The target is interleukin-2 from Aotus nigriceps.

Target sequence: APTSSSTKKTQLQLEHLLLDLQMLLNGINNYKNPKLTRMLTFKFYMPKKATELKHLQCLEEELKPLEEVLNLAQSKNFHLRDTRDIISNINVLVLELKGSETTFTCEYDDDTATIIEFLNGWITFCQSIISTLT

Starting minibinder: MTILEKMKKIAKLMQEVAKAAKDPKRFKELEELADEVTDIDPDPEKELLAQRMAYDLAVDKSEDDPDLMKILKKIDKEIRELKKMVKKLR

Predicted starting complex, target first:
Amino acid sequence: APTSSSTKKTQLQLEHLLLDLQMLLNGINNYKNPKLTRMLTFKFYMPKKATELKHLQCLEEELKPLEEVLNLAQSKNFHLRDTRDIISNINVLVLELKGSETTFTCEYDDDTATIIEFLNGWITFCQSIISTLT
Amino acid sequence: MTILEKMKKIAKLMQEVAKAAKDPKRFKELEELADEVTDIDPDPEKELLAQRMAYDLAVDKSEDDPDLMKILKKIDKEIRELKKMVKKLR
Repeated sequence: APTSSSTKKTQLQLEHLLLDLQMLLNGINNYKNPKLTRMLTFKFYMPKKATELKHLQCLEEELKPLEEVLNLAQSKNFHLRDTRDIISNINVLVLELKGSETTFTCEYDDDTATIIEFLNGWITFCQSIISTLT
Repeated sequence: MTILEKMKKIAKLMQEVAKAAKDPKRFKELEELADEVTDIDPDPEKELLAQRMAYDLAVDKSEDDPDLMKILKKIDKEIRELKKMVKKLR
């Protein structure tokens, strides 16, 4: 079915977000350093419900922790200049995609997630929303 | 309750974890982590991050000791409330 111009823009933005999340996940899976244990012990909050673009508010609120955890992990031999650029792109995309609803309050699950689970969860979210648009 | 009062409550609960631990040395890493995060800037977001990192490390070092986990669950609740308070500053 034909998509509107706004829907196509949203789909492209979600595809870019998906790619950026995948690049972070791939970088983490290929990286080994002495602070890996600290990265594995940090737990991210996950939304109770992630079915609509407004739920990206929950991702937005965790981007600062994500940036700081990755900064701590790269204190010695890890190449993370590209990772900072990726996180910056993610921040821009999330702000544009989540919209401007000022009354939405993110409700977080009691269960938390490792960085790998966190990234996989948001990758799955992007894939799910893209599927509904196509 | 203010953000400072909330952070003092969390710190007191963390001290209770350290006192209840059978081997306090395994919680020494919490001091090193706090120093790394707080050396930069007294920013509420950075303070929240420090509390979350300390909590996650404490849970890891507790090795599921039920007495420690009982206190840690109270800390988790307080940190989540702190997150809501910090968000309102945006």

All structures and binding outcomes here are computed rather than measured.

Trial 1 makes D56Y+K83I, a predicted setback against the starting design. Binder Y56 still lies against target T41, F42 and K43, but loses aspartate's hydrogen bond to the K43 backbone. Binder I83 keeps only target Y45, giving up lysine's contact with Y108, hydrogen bond to the E61 backbone and salt bridge with E62. Either mutation could be responsible, and the start remains the current lead.

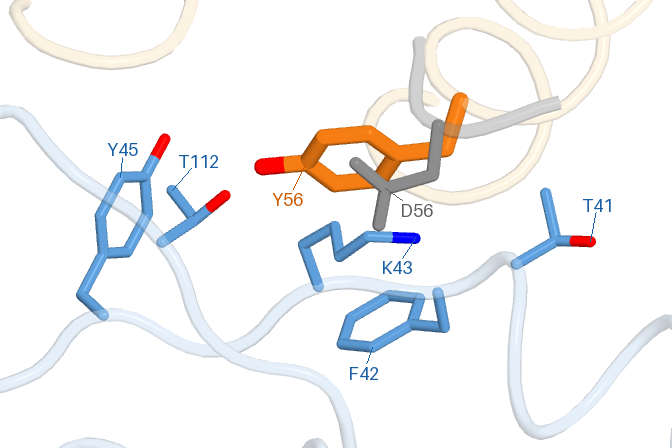
D56Y near target T41, F42 and K43, with the old side chain gray, the new one orange and target residues blue. Here and below, any dashes link polar atoms that lie close in one sampled model; the description keeps to bonds found in a majority of the models.

Trial 2 sets L33E+L49H+R80L against the current lead, and predicted binding is far weaker. Beforehand, binder L33 grazes target R38, binder L49 rests on target F42, P65 and E68, and binder R80 meets target Y45 and the D109 and D110 backbone. The variant cannot be placed reliably, so its contacts are unknown and no single mutation can be blamed.

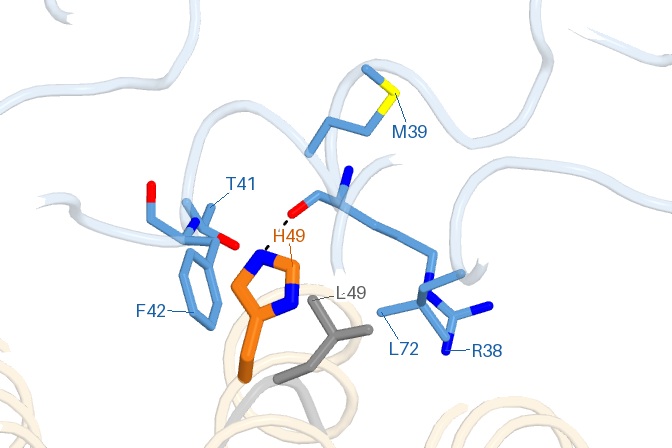
L49H, with the old binder overlaid on the new pose, near target R38, F42 and L72.

With K46T+K83H in trial 3, predicted binding holds. Binder T46 loses a salt bridge with target E68 but also avoids the like charge of K64. Binder H83 touches target Y45, E61 and Y108 and hydrogen-bonds to E62, suggesting that a ring can cover much of lysine's role. Neither mutation is kept.

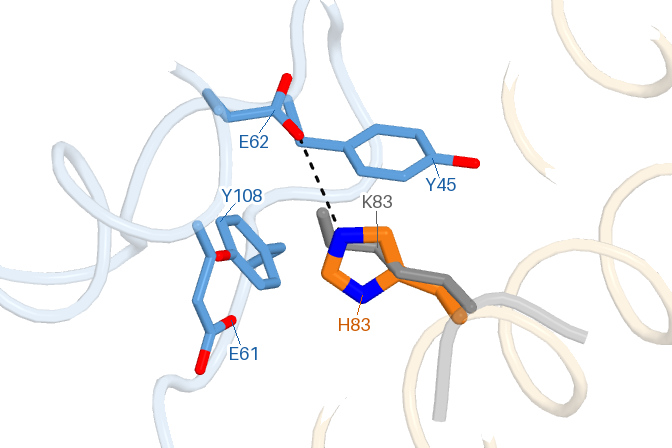
K83H among target Y45, E61, E62 and Y108.

Trial 4 changes the binder by R80N, and a large predicted impairment follows. Arginine lies against target Y45 and hydrogen-bonds to the loop backbone at D109 and D110. Asparagine is probably too short to do the same, although the variant has no dependable pose to confirm this.

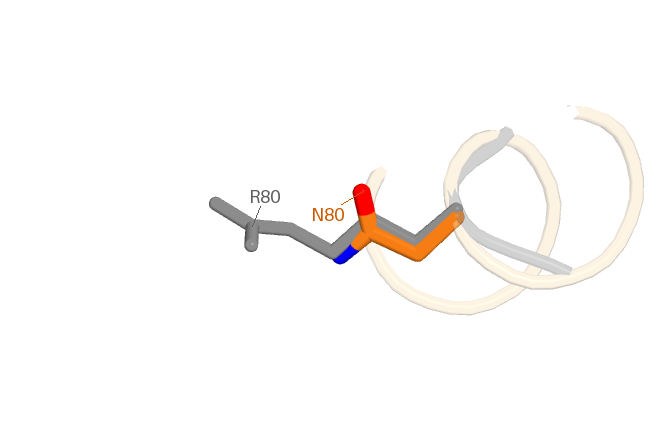
R80N, with the old binder overlaid on the new pose.

For K84E in trial 5, the computed change in binding is an increase. Binder K84 has no stable target contact, while E84 sits near the like charge of target E61. Elsewhere, binder L57 gains target T41, binder M53 leaves target L72, and binder K46 parts from target K64 and E68. These contacts do not readily explain the gain. The variant becomes the current lead.

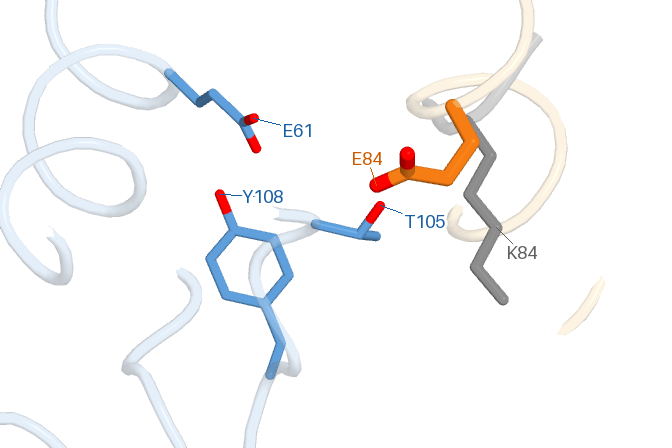
K84E near target E61, T105 and Y108.

Trial 6 makes L49T+L57Q+D60E, a slight predicted improvement. In the binder's third helix, T49 keeps target P65 and E68 but loses F42, and binder Q57 stays against target T41. Binder E60, longer than aspartate, hydrogen-bonds to that threonine, while binder M53 regains target L72. The new bond may help, but no mutation is tested alone. All three are carried forward.

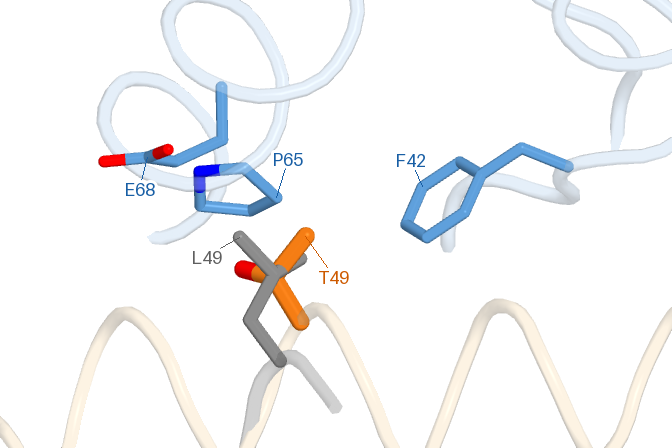
L49T beside target F42, P65 and E68.

Trial 7 compares K83I with the current lead, and modelled binding is far weaker. As in trial 1, isoleucine retains target Y45 but loses Y108, E61 and E62. A new salt bridge from binder R90 to target E61 apparently cannot compensate. With the mutation now isolated, the likely explanation is that a short, branched side chain cannot span this patch.

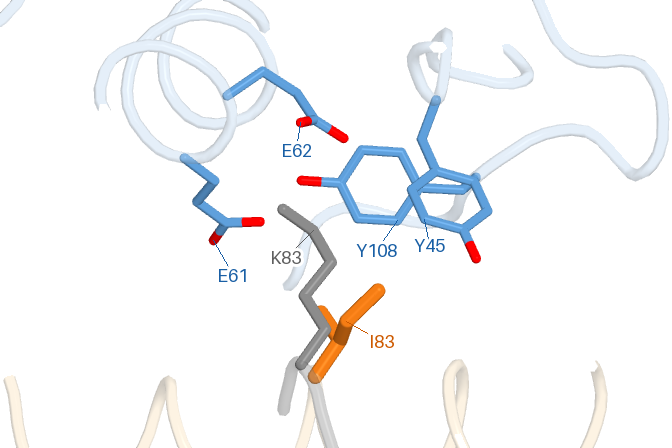
K83I among target Y45, E61, E62 and Y108.

With K83F in trial 8, predicted binding improves slightly. Phenylalanine forms neither of lysine's polar bonds, yet it contacts target Y45, E61, E62 and Y108. Binder R90 also reaches target K64 and the E61 backbone. Lysine, histidine and phenylalanine all span the patch while isoleucine does not, so coverage seems to matter more than charge. K83F joins the current lead.

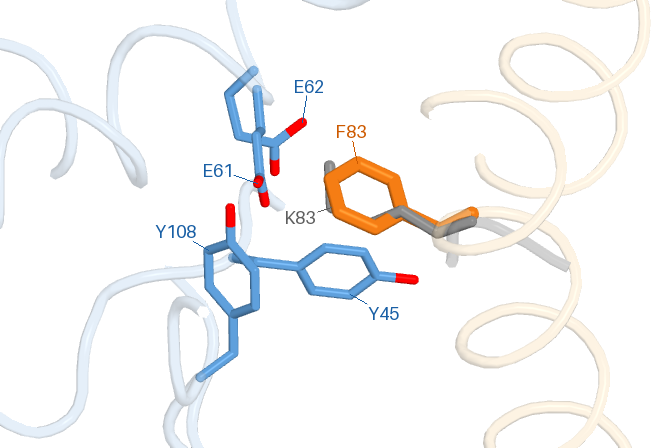
K83F among target Y45, E61, E62 and Y108.

Trial 9 alters the binder by R80K, and the prediction is impaired binding. Lysine preserves the positive charge and the contact with target Y45, but loses the hydrogen bonds to the D109 and D110 backbone. Together with R80N, this suggests that the loop needs arginine's reach and its broad, hydrogen-donating guanidinium group. Binder R80 stays.

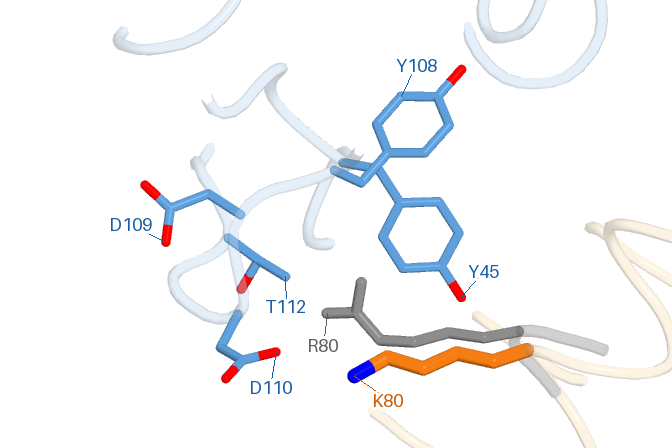
R80K near target Y45, D109 and D110.

For M53Y in trial 10, computed binding shows essentially no change. Tyrosine keeps methionine's contact with target F42 and adds R38. Salt bridges also form from binder E36 and K46 to target R38 and E68, respectively. Extra contacts do not guarantee a better prediction, and the current lead keeps M53.

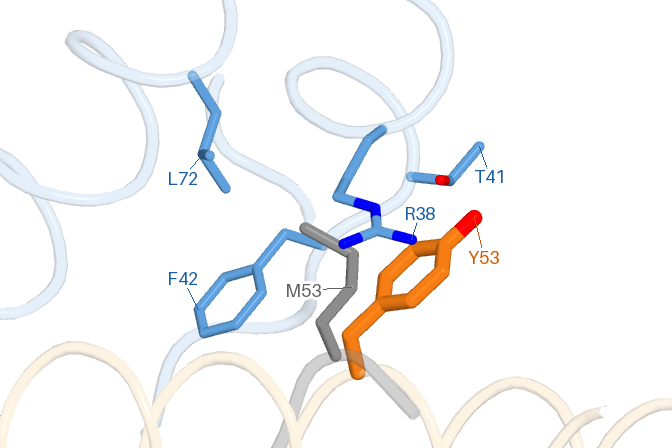
M53Y near target R38, F42 and L72.

Trial 11 makes L48N, a major predicted setback. Binder L48 has no persistent contact with the target, yet the variant's placement becomes uncertain. Interface contacts do not explain this. Leucine may support the binder's own fold, which polar asparagine, a poor helix former, could disturb.

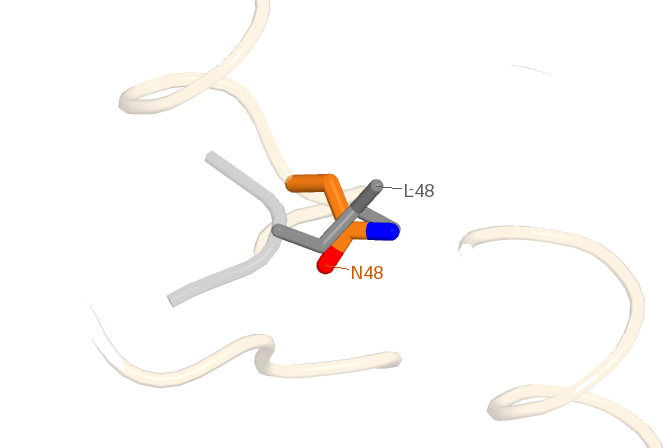
L48N, with the old binder overlaid on the new pose.

Trial 12 weighs R52N against the current lead, and expected binding is far weaker. Binder R52 lies across target F42 and Y45, hydrogen-bonds to the K43 backbone and forms a salt bridge with E62. No reliable arrangement emerges with asparagine, which presumably lacks the length and charge to link these residues.

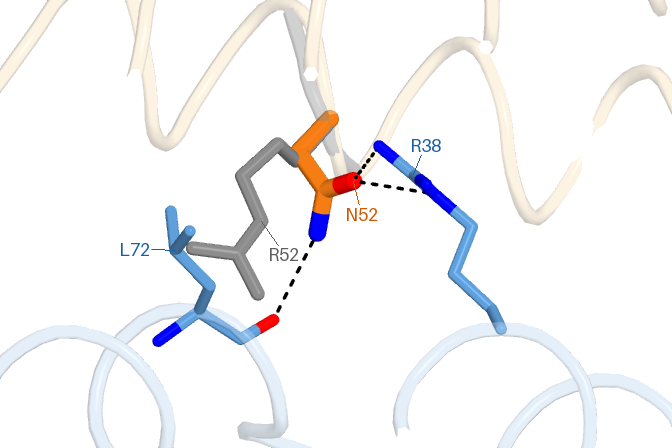
R52N, with the old binder overlaid on the new pose, near target R38 and L72.

With M53V+E60N in trial 13, predicted binding worsens. Binder V53 still meets target F42, while binder N60 loses glutamate's faint contact with target T41. Such small differences explain little. Both new residues favor helices less than those they replace, which might contribute, but their effects cannot be separated. The pair is dropped.

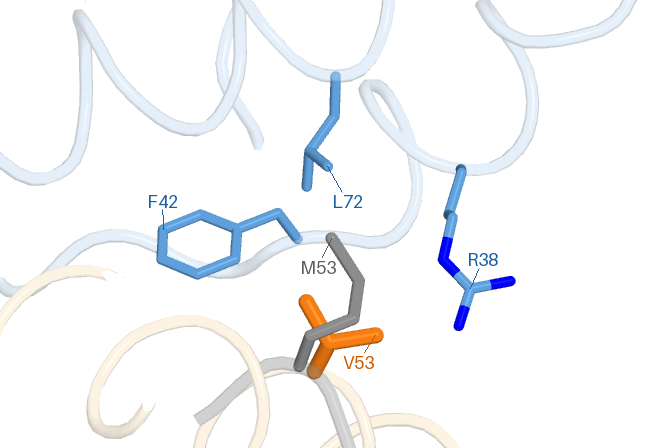
M53V near target R38, F42 and L72.

Trial 14 changes the binder by D56G+I79L, and a slight predicted enhancement follows. Binder G56 only brushes target T41 and K43 and loses the hydrogen bond to the K43 backbone, but binder Y55 and V59 now settle against that lysine. Binder L79, like isoleucine, just grazes target Y45. Removing aspartate may let its neighbors approach, though either mutation could supply the gain. Both are kept.

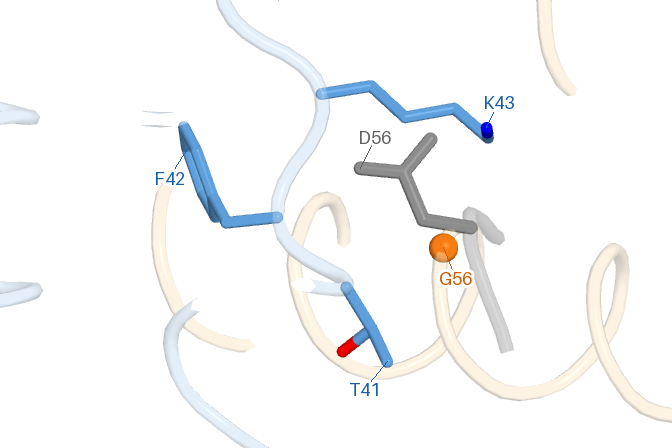
D56G beside target T41, F42 and K43.

For Q57D in trial 15, the computed change in binding is negligible. Binder Q57 rests on target T41, whereas aspartate hydrogen-bonds to it and forms a salt bridge with target R38. The cost of stripping water from these charges, or binder T49 losing a regained contact with target F42, may offset the new bonds. The mutation is not kept.

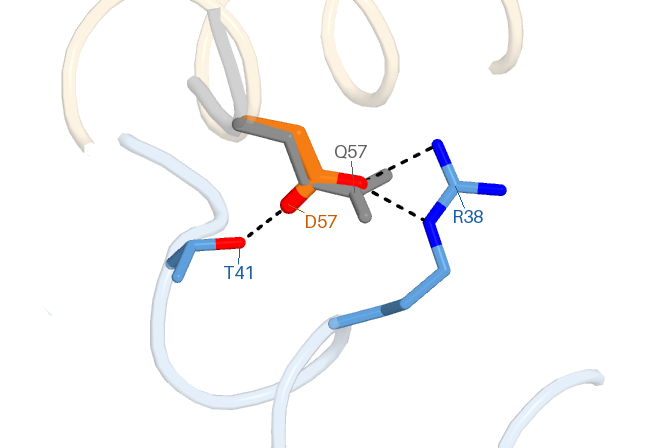
Q57D beside target R38 and T41.

The best design is the one from trial 14, carrying L49T+D56G+L57Q+D60E+I79L+K83F+K84E. It is predicted to bind far better than the start, and its interface is modelled with confidence.

Final sequence: MTILEKMKKIAKLMQEVAKAAKDPKRFKELEELADEVTDIDPDPEKELTAQRMAYGQAVEKSEDDPDLMKILKKIDKELRELFEMVKKLR

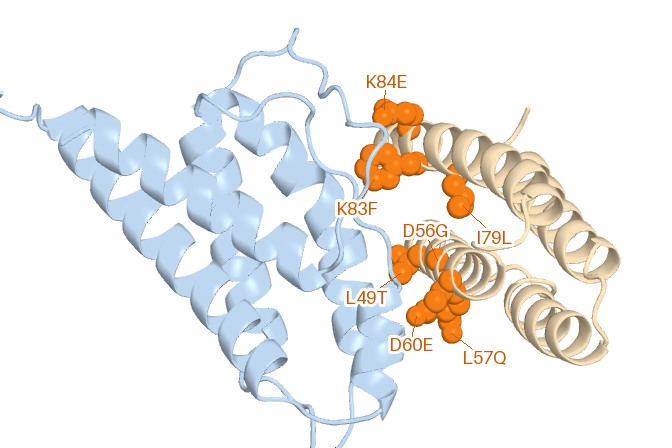
The final complex, with the target pale blue, the binder pale orange and side chains that differ from the start as orange spheres.

The predictions favor a binder whose third and fourth helices cover target F42 and Y45 and the nearby acidic residues. Arginine is preferred at binder position 52, where it joins those rings to target K43 and E62, and at binder position 80, where it bonds to the backbone of target D109 and D110. Binder position 83 needs a side chain that spans target Y45, E61, E62 and Y108, with phenylalanine slightly ahead of lysine. Beside it, binder K87 pairs with target E61, and glutamate is favored over lysine at binder position 84 for unclear reasons.

Binder position 53 accepts methionine or tyrosine, 57 accepts glutamine or aspartate, and T49 and G56 are tolerated in the combinations tried. The predictions argue against shortening either key arginine, placing isoleucine at binder position 83, or replacing binder L48 with asparagine, even though that leucine makes no lasting target contact.